Mutational analysis of a minibinder against a Paenibacillus YopX domain protein

Target, a YopX protein domain-containing protein from Paenibacillus (possibly a single domain of it): MSVSHDSRKGDKIYVIEGFIAKPYFDEEDNFDIMASTRLDVGDSVEYIDWYDKYVGDNLYKNIQYKHHITGEILGAVETYFVTEEVWNGLLDYFKNSDA

Starting minibinder, 94 residues: HLFLFANAGSDEALKAIVREDFRYTEFALRQLEKIIREKNASEASRAELRRLEREFESYRRQFKGGASAEEIFDKLQTLYEKIKDAYKRVKAAQ

Predicted structure:
Amino acid sequence: MSVSHDSRKGDKIYVIEGFIAKPYFDEEDNFDIMASTRLDVGDSVEYIDWYDKYVGDNLYKNIQYKHHITGEILGAVETYFVTEEVWNGLLDYFKNSDA
Amino acid sequence: HLFLFANAGSDEALKAIVREDFRYTEFALRQLEKIIREKNASEASRAELRRLEREFESYRRQFKGGASAEEIFDKLQTLYEKIKDAYKRVKAAQ
């Protein structure tokens, strides 16, 4: 269902919204703009783990993942991603909807 | 935007994403300012930093004023790329 619930380390997960991916280590002292990279819809990355992260007073599930080309360790809110199973189901749905 | 469009009913989650993007963009601006200072970069680079900072503050005001989270998200992605490009130019300069 969700990436944080269904994924295991090493799984391929898919981007469903284009965004600029930032380093997993998000403290200003550890931030490196050169480690950031553009991810587009349909790109796949390697799932590592999930973690809780506060945005203001609210706790959101985030995904730690590895970029498949650069090897950079990145982090983002889980809602940017879907599992491979969900991604393939979306592809099948849209393919059949054109009929 | 499939994610933003499909998740329109989760307004709080979308706003949280935008708030995080503001935080990261602010880190990016500070890194650009730091390298400009360290390299004693050109007046052109300093002027570009000022333009990018004004653009950042404009988007923050728009977001606080009720502008669409989807629109602000898109603007921040573009702004972040501009900051990174400026950073690269200053880093590569003699």

The site includes a largely hydrophobic patch (target I20, F31, I33 and M34), met mainly by binder helix 4. Binder helix 2 runs past target K22, E28 and K53 and also reaches V55 and Y60, while helix 1 lies against target I16 and E17. All structures and effects are computed predictions, not measurements. Each variant is made from, and compared with, the best design so far, called the working design. Mutations are always in the binder.

1. F3->L + K84->R. F3 rests on target I16, E17 and T79; K84 lies across target I33 and M34 and hydrogen-bonds to the S36 backbone. The variant is predicted to bind much more weakly than the starting design. L3 reaches only I16, and R84 keeps the hydrogen bond but leaves M34, so reduced packing at either site may be responsible.

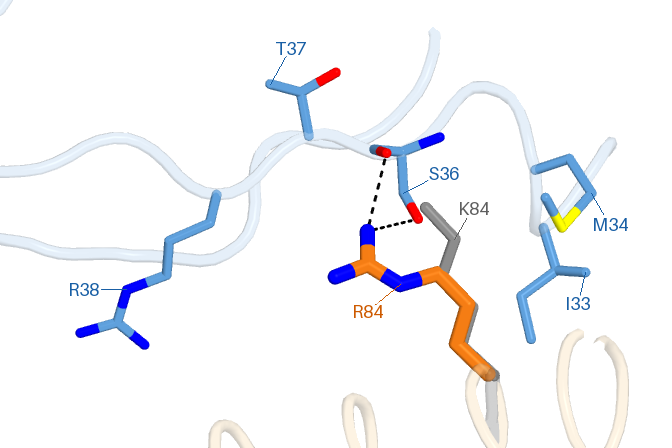
K84->R beside target I33, M34 and S36, with the old side chain gray, the new one orange and target residues blue. These views use one predicted model apiece and draw its polar contacts as dashes; the discussion ignores those that don't recur across predictions.

2. D21->R + K84->E. D21 forms a salt bridge with target K22, and K84 contacts target I33, M34 and S36. The computed effect on binding is strongly detrimental. No reliable pose emerges. Both mutations reverse a charge, and repulsion between R21 and target K22 is one plausible cause.

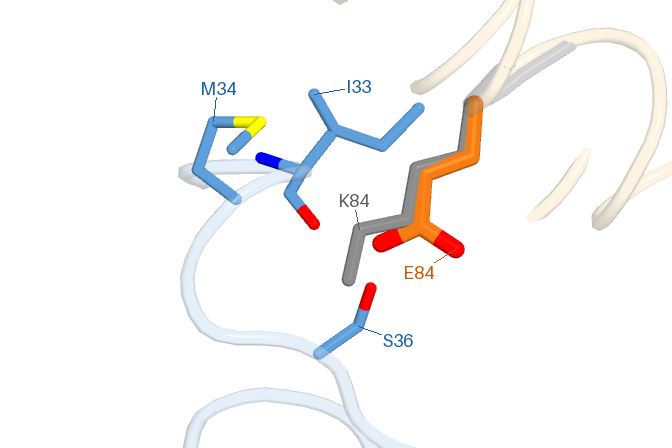
K84->E near target I33, M34 and S36, with the variant superimposed on the earlier pose.

3. F3->H + L4->Y. F3 touches target I16, E17 and T79, and L4 touches E17. Predicted affinity goes down. H3 finds no stable contact, while Y4 moves to I16 and binder F5 picks up target E17 and Y80. This rearrangement apparently fails to replace the original packing.

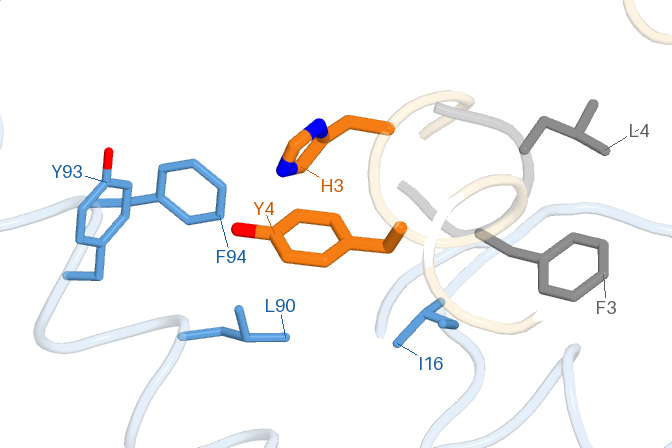
F3->H + L4->Y with target I16, L90, Y93 and F94, the old binder superimposed on the new pose.

4. E12->Q + F27->I. E12 only grazes target N58 and Y60; F27 sits against target E28 and F31. The modelled binding outlook is positive, and this becomes the working design. Q12 remains peripheral, whereas I27 keeps both neighbors and adds target F25. A better fit of the branched side chain, removal of a negative charge, or both could explain the gain.

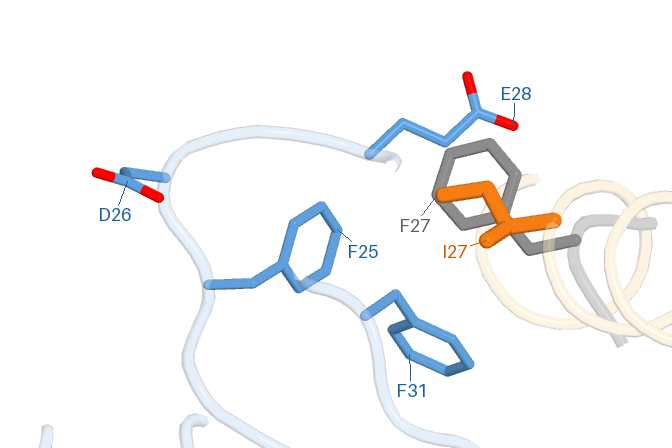
F27->I among target F25, D26, E28 and F31.

5. F3->Y + A16->D. In the working design, F3 touches target I16, and A16 meets target V55 and Y60. The variant is predicted to be about as good a binder and is not kept. Y3 retains I16, and D16 adds hydrogen bonds to target N58 and Y60. The cost of desolvating a carboxylate may cancel their benefit.

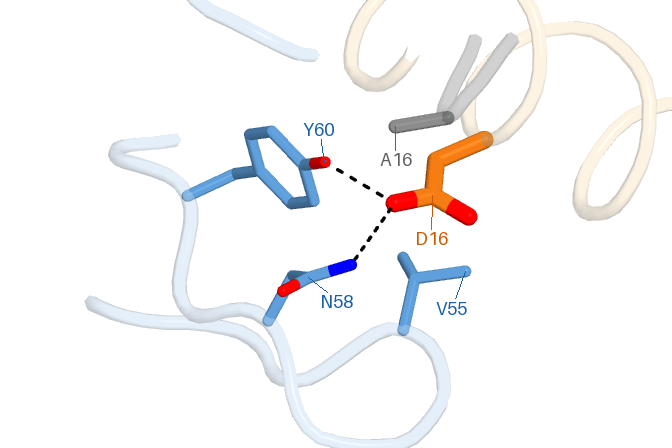
A16->D with target V55, N58 and Y60.

6. F3->T + E20->S. F3 contacts target I16, and E20 lies against target K53 in a salt bridge. The predicted effect on binding is very unfavorable. T3 has no lasting contact, and S20 merely brushes target V55. Both replacements seem too short to reach the former partners.

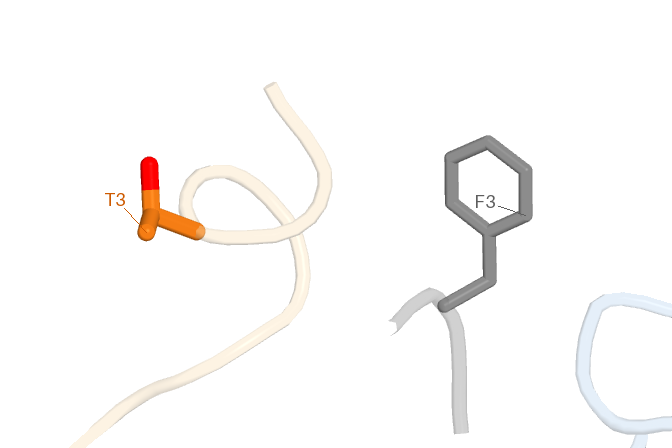
F3->T, the old binder superimposed on the new pose, with no target residue near enough to draw.

7. A16->E + K84->R. A16 faces target V55 and Y60; K84 spans target I33, M34 and S36. Computed affinity drops sharply. E16 loses V55. R84 gains hydrogen bonds but stops packing against M34, and binder Y80 loses its bond to S36. The added polar contacts appear not to offset these losses.

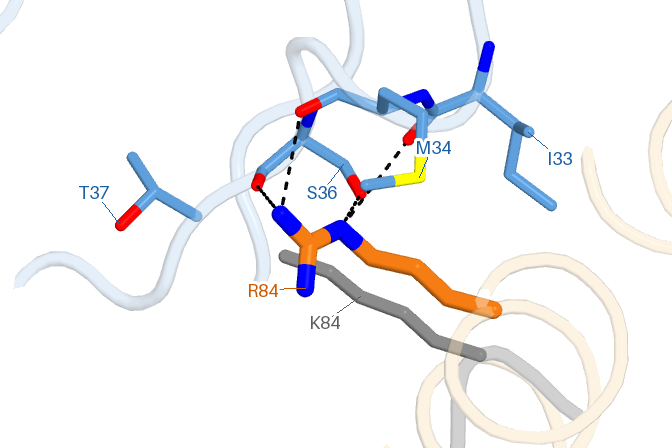
K84->R with target I33, M34, S36 and T37.

8. L4->M + Y87->F. L4 engages target E17 through packing and a backbone hydrogen bond; Y87 covers target I33 and M34. The predicted binding outlook is negative. F87 preserves the ring contacts, while M4 disengages. This points toward position 4, although the lost hydroxyl may also matter.

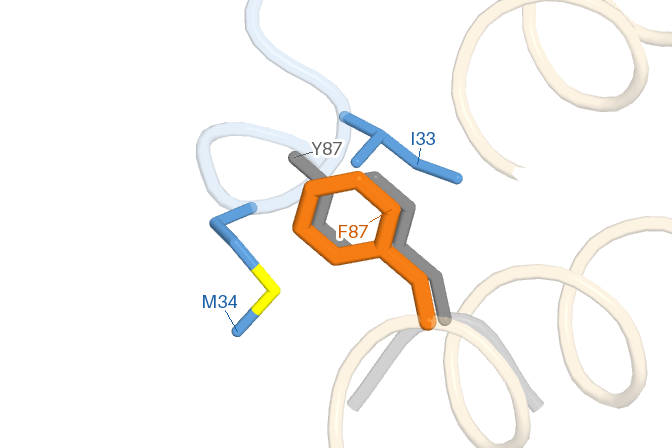
Y87->F against target I33 and M34.

9. A13->F + Q77->V. A13 scarcely reaches target Y60; Q77 rests on target I20 and hydrogen-bonds to its backbone. The variant is expected to be a much weaker binder than the working design. F13 meets target V55, Y60 and V77, but binder A16 leaves Y60 and binder N7 leaves target T79. The new valine touches target I20 and R38 without the hydrogen bond. Crowding by the ring and loss of that bond are both plausible costs.

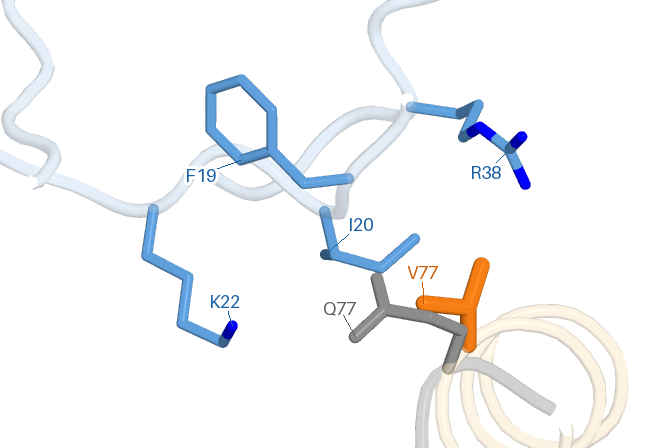
Q77->V with target F19, I20, K22 and R38.

10. L4->E + I27->F. L4 contacts target E17, and I27 contacts target F25, E28 and F31. The modelled effect on binding is severely detrimental. E4 makes no steady contact, perhaps because E17 repels it, and the restored F27 reaches only F31.

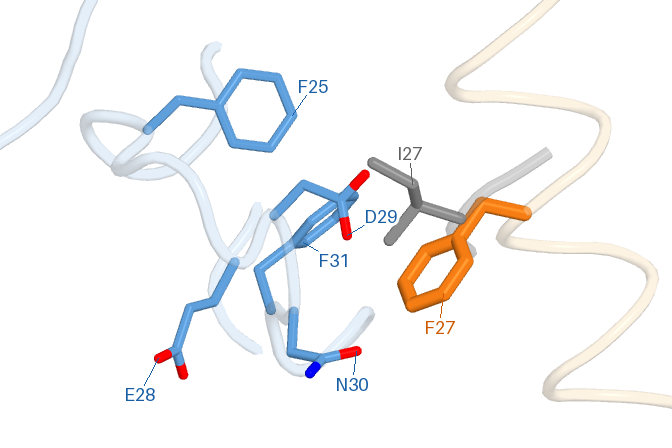
I27->F with target F25, E28, D29, N30 and F31.

11. R23->K + Q77->R. R23 sits near the like charge of target K53, and Q77 bonds to the target I20 backbone. Predicted affinity falls steeply. K23 forms salt bridges with target D26 and E28, while R77 leaves I20 to bond with target G18 and Y80. Binder Y24 also loses its hydrogen bond to K53. The original contacts seem to be worth more than the new ones.

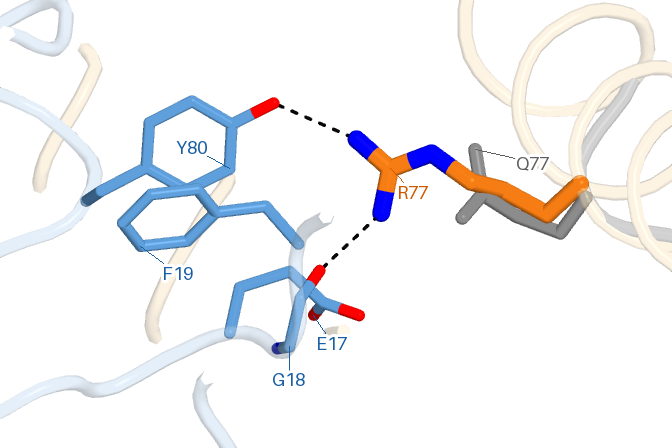
Q77->R with target E17, G18, F19 and Y80, the old binder superimposed on the new pose.

12. F73->L + Q77->M. F73 leans on target Y80, and Q77 holds target I20. The computed outlook for binding is unfavorable. L73 hardly reaches its former partner. M77 lies against target F19 and I20, but its side chain cannot replace glutamine's hydrogen bond, a possible reason for the decline.

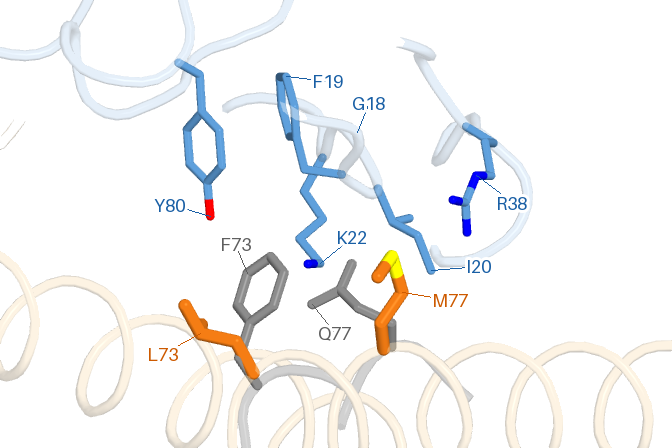
F73->L + Q77->M with target F19, I20, R38 and Y80.

13. Y87->D + K88->E. Y87 covers target I33 and M34, and K88 also touches M34. Relative to the working design, the variant is predicted to be far weaker. It cannot be placed with confidence. Carboxylates presumably suit this nonpolar patch less than an aromatic ring and lysine's long aliphatic stem.

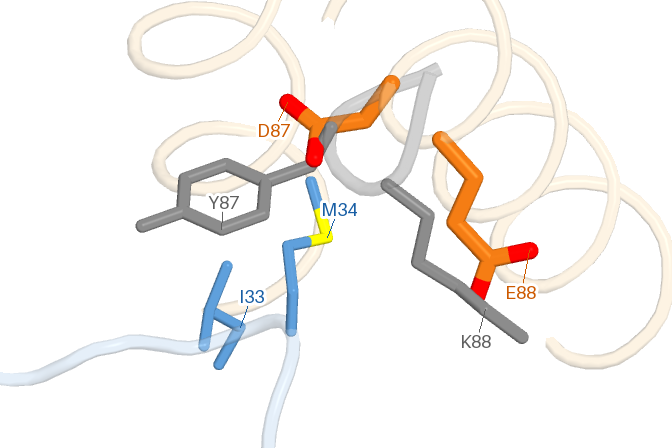
Y87->D + K88->E with target I33 and M34.

14. Q77->V + Y80->F. Q77 bonds to target I20; binder Y80 nestles among target I20, K22, F31, I33 and S36, hydrogen-bonding to S36. The expected effect on binding is detrimental. The valine touches target I20 and R38, and F80 keeps most of the packing, but both hydrogen bonds vanish, as does the salt bridge from binder E20 to target K53. These polar losses likely contribute.

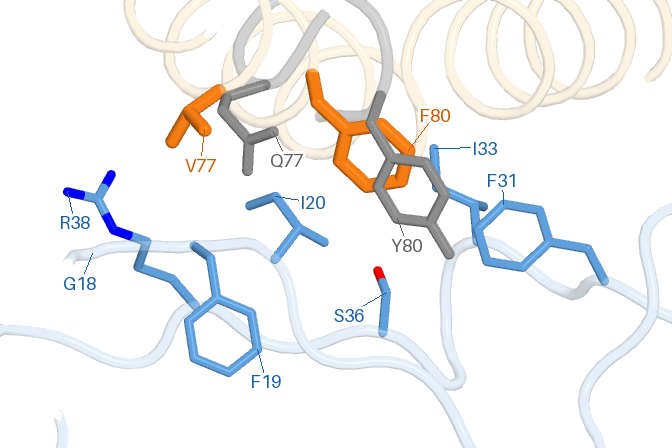
Q77->V + Y80->F with target I20, F31, I33, S36 and R38.

15. F3->Y + K84->N. F3 touches target I16; K84 contacts target I33, M34 and S36. Modelled affinity is markedly down. Y3 keeps I16, but the shorter N84 engages only I33, and binder Q31 and Y80 stop packing against target F31. Because Y3 also occurs in the neutral variant 5, N84 is the likelier cause, though it is not tested alone.

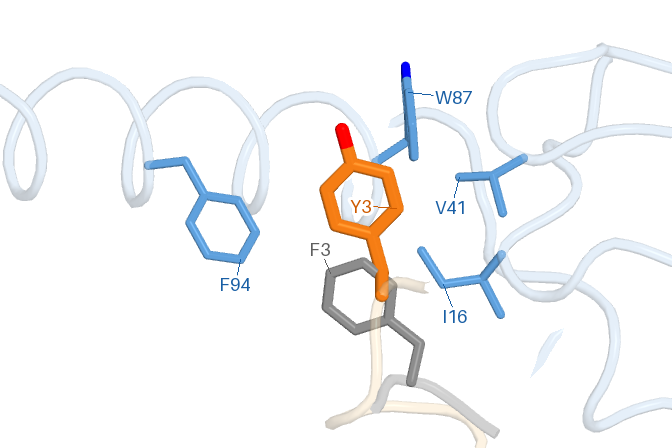
F3->Y with target I16, V41, W87 and F94.

16. A16->E + Q31->L. A16 meets target V55 and Y60; Q31 lies against target F31 and bonds to its backbone. The predicted binding outlook is strongly negative. No dependable pose is available to explain it. Leucine's side chain cannot hydrogen-bond, and glutamate may be too long for position 16.

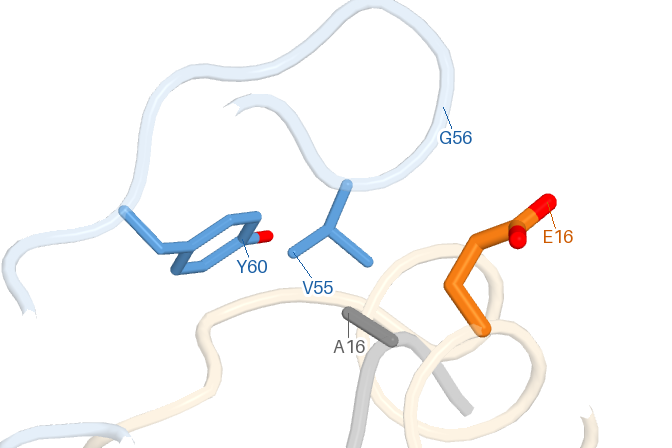
A16->E with target V55, G56 and Y60.

17. A13->Q + F73->D. A13 is marginally in contact with target Y60, and F73 rests on target Y80. The variant is predicted to be the stronger binder and becomes the working design. Q13 packs against Y60, D73 largely withdraws from the target, and binder R23 gains a salt bridge to target D26. The new helix 2 contacts may outweigh the lost aromatic packing, but the two mutations cannot be separated.

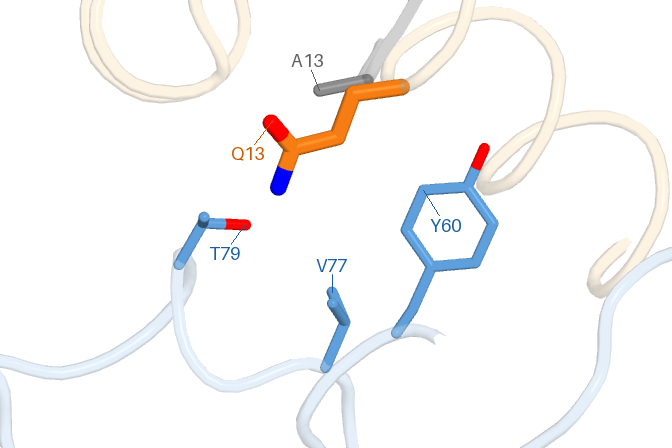
A13->Q with target Y60, V77 and T79.

18. Y24->L + Y87->G. Y24 lies against target K22, D26 and F31 and hydrogen-bonds to D26 and K53; Y87 covers target I33 and M34. The computed effect on binding is highly detrimental. The pose is uncertain. Removing both rings probably sacrifices packing and hydrogen bonds, and glycine may destabilize helix 4.

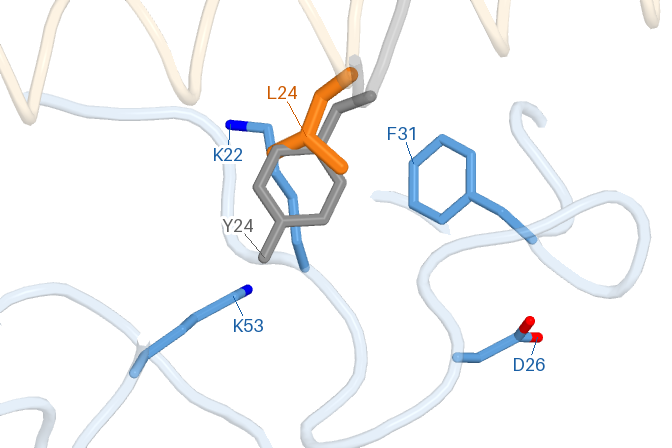
Y24->L with target K22, D26, F31 and K53.

The best design overall is variant 17, which carries E12->Q + A13->Q + F27->I + F73->D and is predicted to bind far better than the start.

Final sequence: HLFLFANAGSDQQLKAIVREDFRYTEIALRQLEKIIREKNASEASRAELRRLEREFESYRRQFKGGASAEEIDDKLQTLYEKIKDAYKRVKAAQ

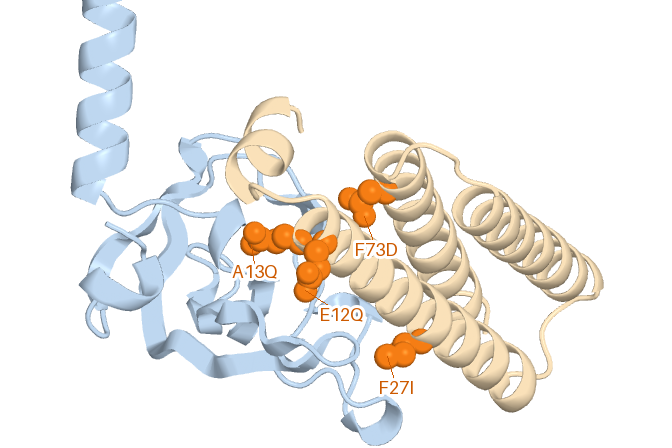
The final complex, with the target pale blue, the binder pale orange and side chains that differ from the start as orange spheres.

Since every variant pairs two mutations, preferences at single positions are inferences. On binder helix 4, the predictions favor nonpolar coverage of target I20, F31, I33 and M34 combined with specific hydrogen bonds: glutamine at 77 for the I20 backbone, tyrosine at 80 and lysine at 84 for S36, and an aromatic ring at 87. On helix 2 they favor acidic residues at 20 and 21 opposite target K53 and K22, tyrosine at 24, isoleucine at 27, glutamine at 13 and 31, and a small residue at 16. Helix 1 fares best with phenylalanine or tyrosine at 3 and leucine at 4, while positions 12 and 73 accept polar side chains.

The predictions disfavor reversing charges at the interface, placing acids against target I33 and M34 or beside E17, and replacing binder Q77 or K84, even when the substitute makes new contacts.